The target was bS6, a protein of the small ribosomal subunit, from Acidobacteriota; the sequence used may represent one domain of it. The site was a largely hydrophobic β-sheet face with charged residues at its margins and neighbouring loops. All structures and binding effects described here were computed and should not be taken as experimental results.

Target sequence: MNTYESVFISAPTVAPEAYEQLVGHFEEVITKNGGTVHNTIRWGRRQLAYEIKKFRDGIYTIFEMEAPGDIIKELERQYRLNESIIKFLTVKTERKKKLIQKGTAKRQAKQEARQKRKARKASSDN

Starting design, a 77-residue minibinder: NEFLEEKRAKYKEQLENGEISPAMAIIKMEGAYAQIPPEEYAKELGLPPDMSPEEIEDYKYNNSEKYAKKVLEEMLQ

Structure prediction before any mutation:
């Protein structure tokens, strides 16, 4: 079991209902092949850095997931078969706990220095 | 390339602070790559410097996992 982030970018012409059907379909591909979707981030419509398949923007979706490595090949195969998907990428990630712990340690050190004079937020998401 | 190294350092810090995810860091780094000449971008990927922008994008499409890993690892150096 490895932790992944899988991103797909849909054509901007995909209607909202069709977009949600795409998200649900790919979530099912992940779960039916033995993976787990921990979070689905609907990043929204964003400009592309460059034109892809005649589009200058797209609709970004990120799956935070845990899966055996062979499932990623099937997920990307399904992305490639779908004409509404203009780009995708998948990244093997360290467990989120390690990243959170590293960021927490940095914020705690900064917070301790701050508390000598005055209070400050513990993290940007609070 | 000093521009790319500045962007890598920025996104590495944001990634380590938990402000962005690994995938978002790669996406942001692609925005930086789009701002340099194609021959420099090809060199950064270990590709022939005379490769056209279209050929670079075909490489990325056909080598998606390898490309993503390379970009992320270079940020985390």
């Amino acid at each position: 079991m490895n932790t992944y982030e899988s991103v797909f970018i849909s054509a901007p012409t995909v209607a909202p209902e069709a977009y949600e059907q795409l998200v649900g379909h790919f979530e099912e591909v992940i779960t039916k092949n033995g993976g787990t979707v921990h979070n689905t981030i609907r990043w929204g419509r964003r400009q592309l850095a460059y034109e892809i398949k005649k589009f200058r923007d797209g609709i970004y979706t990120i799956f935070e997931m845990e899966a055996p490595g062979d499932i990623i090949k099937e997920l990307e195969r399904q992305y490639r078969l779908n004409e509404s998907i203009i780009k995708f990428l998948t990244v093997k990630t360290e467990r989120k706990k390690k990243l959170i712990q590293k960021g927490t340690a940095k914020r705690q050190a900064k917070q301790e220095a701050r508390q000598k004079r005055k209070a400050r937020k513990a993290s940007s998401d609070n | 390339n000093e521009f790319l190294e500045e962007k890598r350092a920025k996104y590495k810090e944001q990634l380590e602070n938990g402000e962005i995810s690994p995938a978002m860091a790669i996406i942001k780094m692609e925005g930086a790559y789009a701002q340099i000449p194609p021959e420099e971008y090809a060199k950064e990927l270990g590709l022939p410097p005379d490769m056209s922008p279209e050929e670079i994008e075909d490489y990325k499409y056909n080598n998606s996992e390898k490309y993503a890993k390379k970009v992320l690892e270079e940020m985390l150096q």

Binder helix 2 initially lay across the sheet, while helix 4 met target Y50. Below, residues belong to the binder unless assigned to the target.

## Variant 1

The variant with L4I, M24E and E57Y had a predicted affinity similar to that of the starting design, which remained the running best. E24 kept contact with target W43 but lost target I62. Y57 exchanged a hydrogen bond to target Y50 for one to the target I86 backbone and reached target I52. Position 4 stayed outside the interface. Gains and losses may have cancelled.

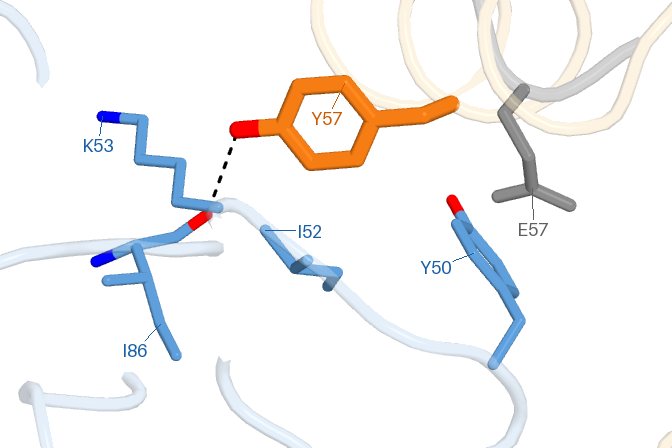
E57Y near target Y50, I52 and I86, with the old side chain gray, the new one orange and target residues blue. These views use one predicted model apiece and draw its polar contacts as dashes; the discussion ignores those that don't recur across predictions.

## Variant 2

When P22V and A23E were introduced, predicted binding declined sharply. No reliable complex emerged. A23 had rested against target E5 and hydrogen-bonded to it through the backbone, so a larger, negatively charged side chain there may have caused crowding and repulsion.

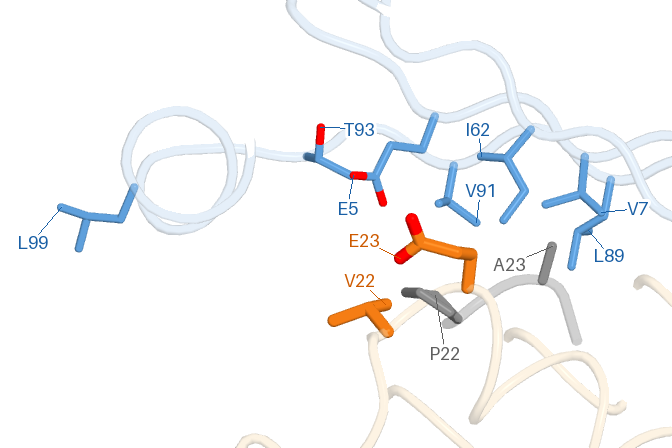
A23E and P22V near target E5, V7, I62 and T93.

## Variant 3

The I27F replacement was about neutral for predicted affinity and was not retained. Phenylalanine preserved the contacts with target V7 and Y60 and added target I9, K87 and L89. The site apparently accommodated a ring without rewarding the extra contact.

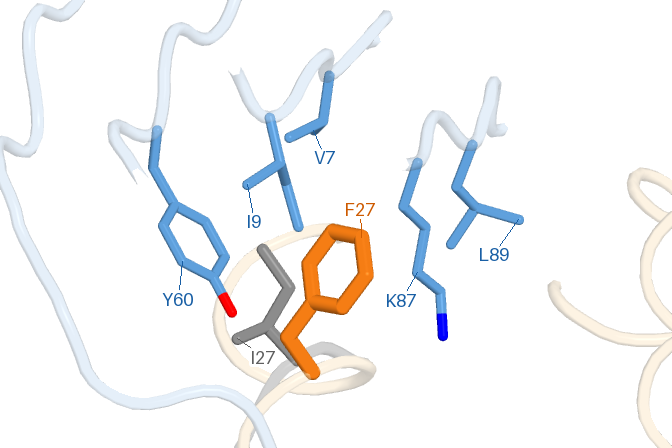
I27F among target V7, I9, Y60, K87 and L89.

## Variant 4

In terms of predicted binding, I26L with I27W was a step backward. The isoleucines had covered target L89 and V91 (I26) and target V7 and Y60 (I27). The variant could not be placed reliably; tryptophan may have been too large, although leucine could also have contributed.

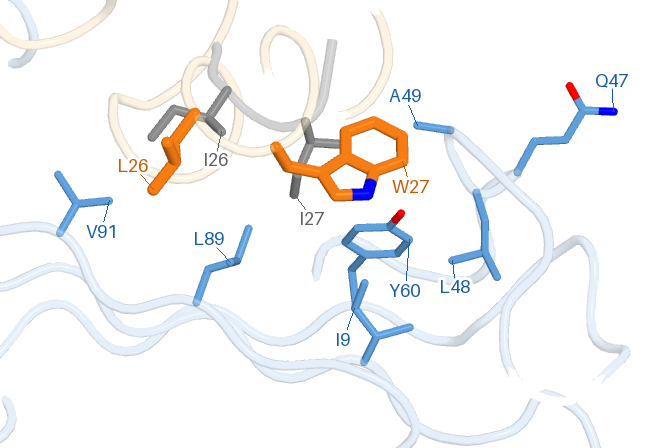
I27W and I26L near target I9, Y60, L89 and V91.

## Variant 5

Variant P22V had much higher predicted affinity and became the running best. Proline had contacted target T93. Valine, which has the backbone NH that proline lacks, hydrogen-bonded to target E5 and lay against target E5, T93 and I100. The binder also shifted, bringing M24 to target I41 and K28 to target W43, though near the like-charged target R46. K60 lost its hydrogen bond to target Y50 but escaped the like charge of target K87. The gain may have reflected this repositioning as much as the new bond.

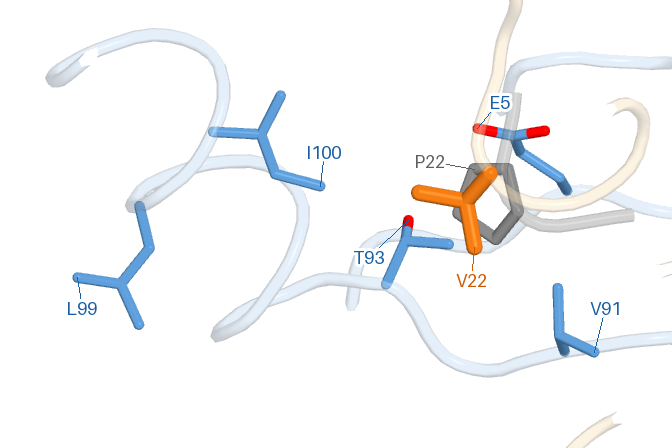
P22V beside target E5, T93 and I100.

## Variant 6

When I27L was introduced, predicted binding declined. Leucine kept target V7 and Y60 but traded target W43 for L89; the binder moved, and E65 lost target L89. The β-branched shape of isoleucine apparently fitted better than its equally hydrophobic isomer.

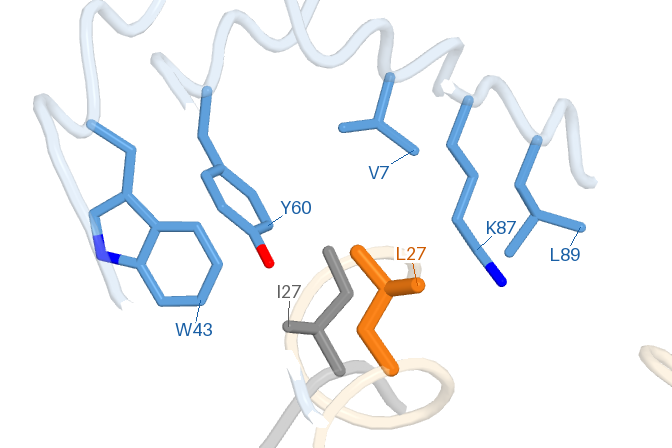
I27L among target V7, W43, Y60 and L89.

## Variant 7

Together, V22P, E30M and Y61V enhanced predicted affinity and were carried forward. The restored proline lost the hydrogen bond to target E5 but retained contact with target E5, T93 and I100. M30 gave up a salt bridge to target K87 and only grazed target A49 and Y50. V61, like the tyrosine, met target Y50, and K69 gained a hydrogen bond to the target T90 backbone. No single replacement could be credited, but both lost interactions were evidently dispensable here.

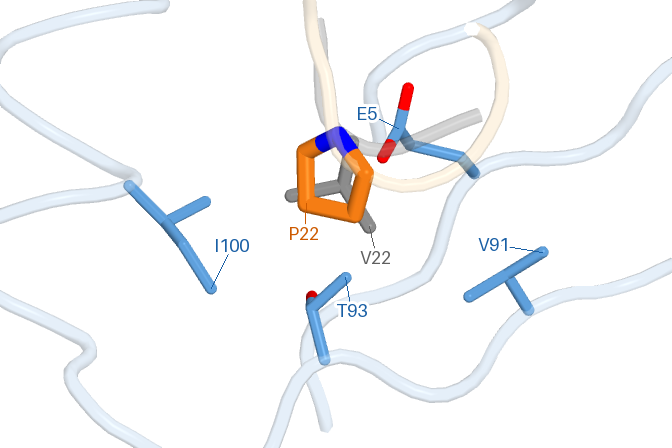
V22P beside target E5, T93 and I100.

## Variant 8

For predicted binding, I27L, K60M and A68S together were a large step backward, and no dependable complex was obtained. I27 had contacted target V7, W43 and Y60, and K60 target Y50, whereas A68 had no stable partner. Leucine, already unfavorable alone, plausibly contributed.

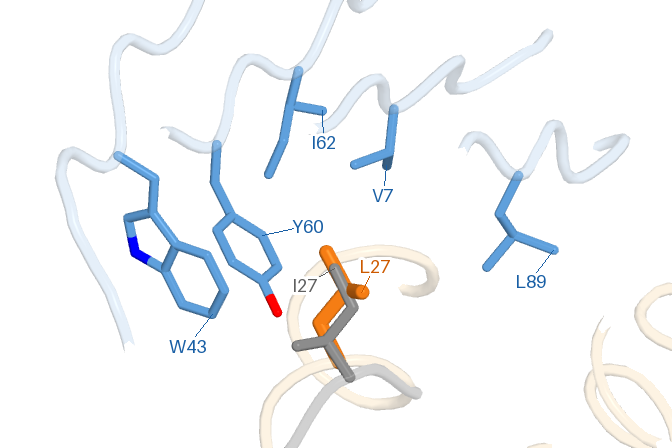
I27L near target V7, W43, Y60 and L89.

## Variant 9

The variant with I27L and K60M had much lower predicted affinity than the running best. L27 kept the contacts of isoleucine and added target L89, but M60 and S64 both lost target Y50. A large decline therefore did not require A68S, and may partly have reflected a looser hold on that tyrosine.

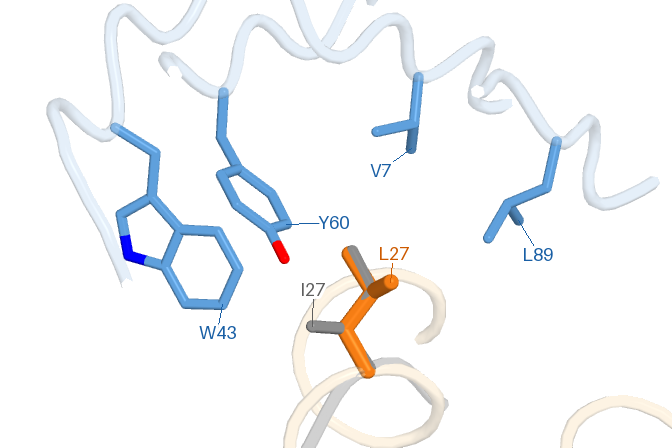
I27L among target V7, W43, Y60 and L89.

## Variant 10

When M24Q and L45V were introduced, predicted binding improved, and both were kept. Glutamine stayed against target W43 and I62 but released target I41, while A23 gained target I62. Position 45 made no lasting target contact before or after. A neutral polar side chain may suit the sheet's edge, but the contacts did not establish which replacement helped.

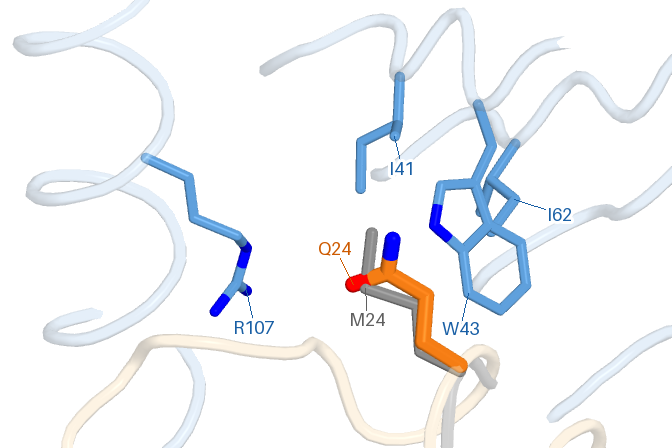
M24Q near target I41, W43 and I62.

## Variant 11

The M30F and E65R replacements greatly reduced predicted affinity, leaving the binding mode uncertain. M30 had only brushed target A49 and Y50, and E65 had lain against target L89. A rigid ring may have crowded the loop, or arginine may have been repelled by target K87.

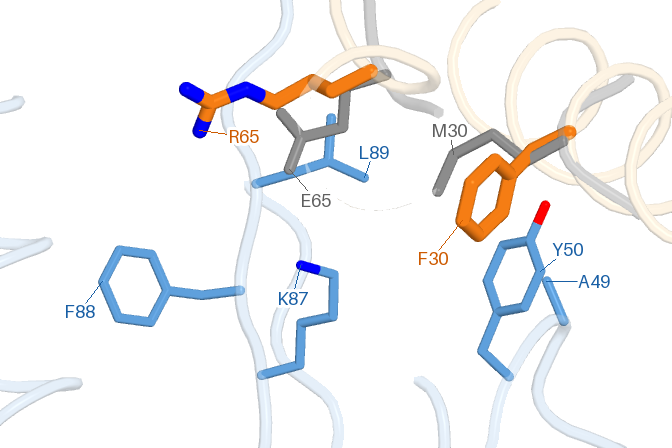
E65R and M30F, overlaid on the earlier design's pose, near target A49, Y50, K87 and L89.

## Variant 12

In terms of predicted binding, P22V with G31P and K60T was a major setback. V22 restored the backbone hydrogen bond to target E5, and S64 and A68 gained target K87 and L89, respectively. However, T60 scarcely reached target Y50, A34 lost target A49 and Y50, and K69 lost its bond to target T90. P31, like glycine, skimmed target A49 but may have distorted helix 2. Valine's earlier benefit made the other replacements likelier causes.

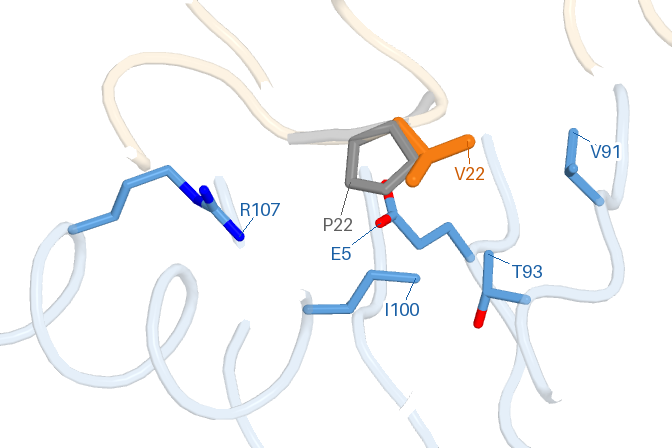
P22V beside target E5, T93 and I100.

## Variant 13

Variant P22W had lower predicted affinity than the running best. Tryptophan also formed the backbone hydrogen bond to target E5, but its contacts moved from target E5 and I100 to target V91 and K96, with T93 retained. K69 lost its bond to target T90. Compact shape seemed to matter more here than a free NH.

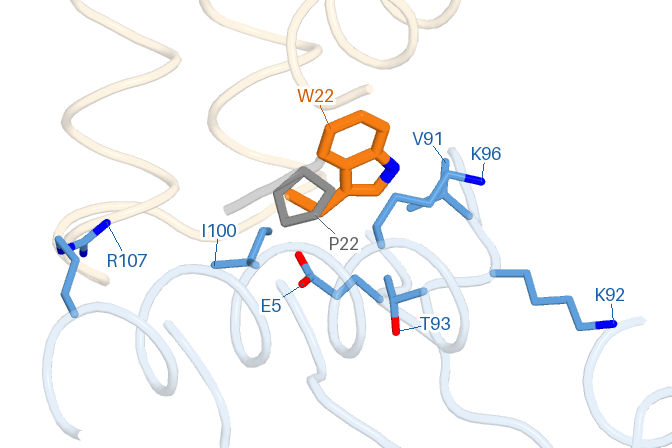
P22W near target E5, V91, T93, K96 and I100.

## Variant 14

When I26Y, I27M and K69F were introduced, predicted binding fell steeply, and no credible placement was found. The replacements altered the residues covering target V91 (I26) and target V7, W43 and Y60 (I27), along with the hydrogen-bond partner of target T90 (K69). Their effects could not be separated.

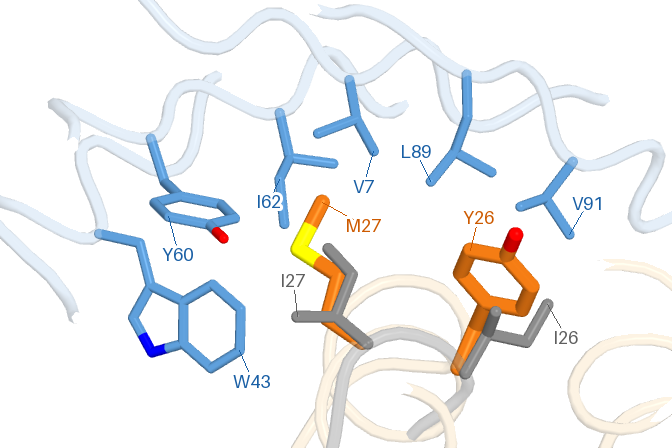
I27M and I26Y, overlaid on the earlier design's pose, near target V7, W43, Y60 and V91.

## Variant 15

The Q24I and I26W replacements strongly reduced predicted affinity. I24 kept target W43 and I62, and W26 added target L89 to V91. Yet the backbones of N17 and I20 lost hydrogen bonds to target K106 and R107, respectively, and A23 lost target I62. Added bulk may have pried this end of the binder from the target helix.

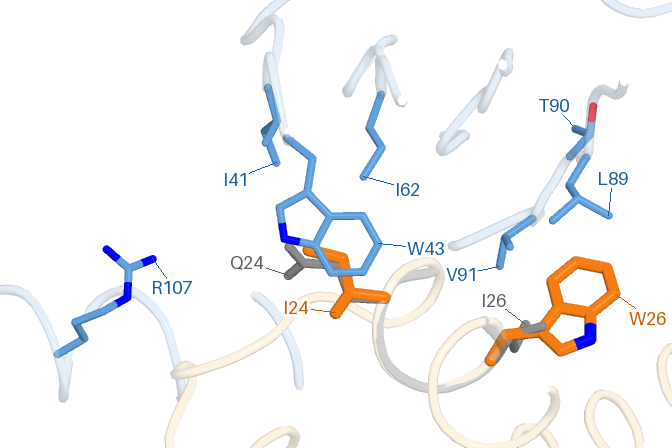
Q24I and I26W near target W43, I62, L89, V91 and R107.

## Variant 16

For predicted binding, Q24M, A34W and K69F together were far behind the running best and gave no trustworthy complex. Methionine had been tolerated beside target W43 and I62 earlier. Suspicion therefore fell more on tryptophan, replacing a small residue against target A49 and Y50, or on phenylalanine, whose side chain could not hydrogen-bond to target T90.

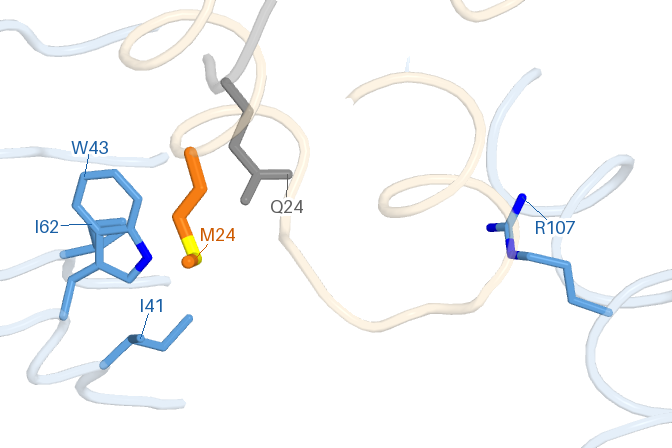
Q24M near target I41, W43 and I62.

## Variant 17

The variant with A34W, L76Q and Q77W had much lower predicted affinity. W34 kept target A49 and Y50 and added a hydrogen bond to the target A49 backbone. Previously marginal at the interface, position 76 now formed a backbone hydrogen bond with target K96, and position 77 rested on target K96 and I100. These apparent gains did not explain the decline.

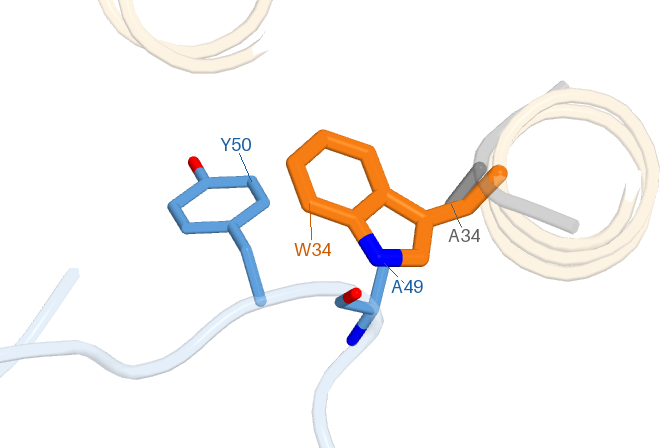
A34W beside target A49 and Y50.

## Final design and target preferences

Variant 10 was the best overall, with a confidently modelled interface and far better predicted binding than the starting design. It carried M24Q, E30M, L45V and Y61V, position 22 having returned to proline.

Final sequence: NEFLEEKRAKYKEQLENGEISPAQAIIKMMGAYAQIPPEEYAKEVGLPPDMSPEEIEDYKVNNSEKYAKKVLEEMLQ

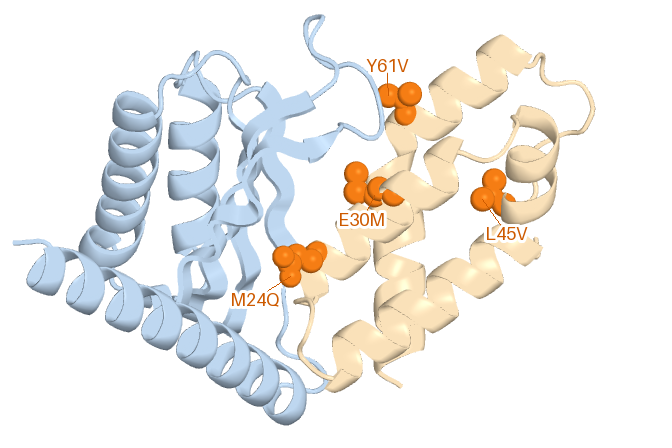
The whole final complex, with the target pale blue, the binder pale orange and side chains differing from the start as orange spheres.

The predictions favored a closely fitted helix 2: compact proline or valine at 22 against target E5, T93 and I100, alanine at 23 beside target E5, and isoleucines at 26 and 27 over target V91 and target V7, W43 and Y60. Phenylalanine was tolerated at 27 in the starting design, and glutamine suited 24, beside target W43 and I62. Around this core, the preferred design held target Y50 with small A34, the long K60 side chain and V61, covered target L89 with E65, and hydrogen-bonded through K69 to target T90 and through the backbone of N17, G18 and I20 to target K106 and R107.

The predictions disfavored leucine at 27 and tryptophan at 22. Less certainly, since these were tested only in combinations, they argued against glutamate at 23, proline at 31, aromatic residues at 26, 30, 34 or 69, arginine at 65 and replacing K60. Overall, they favored shape fit over added bulk.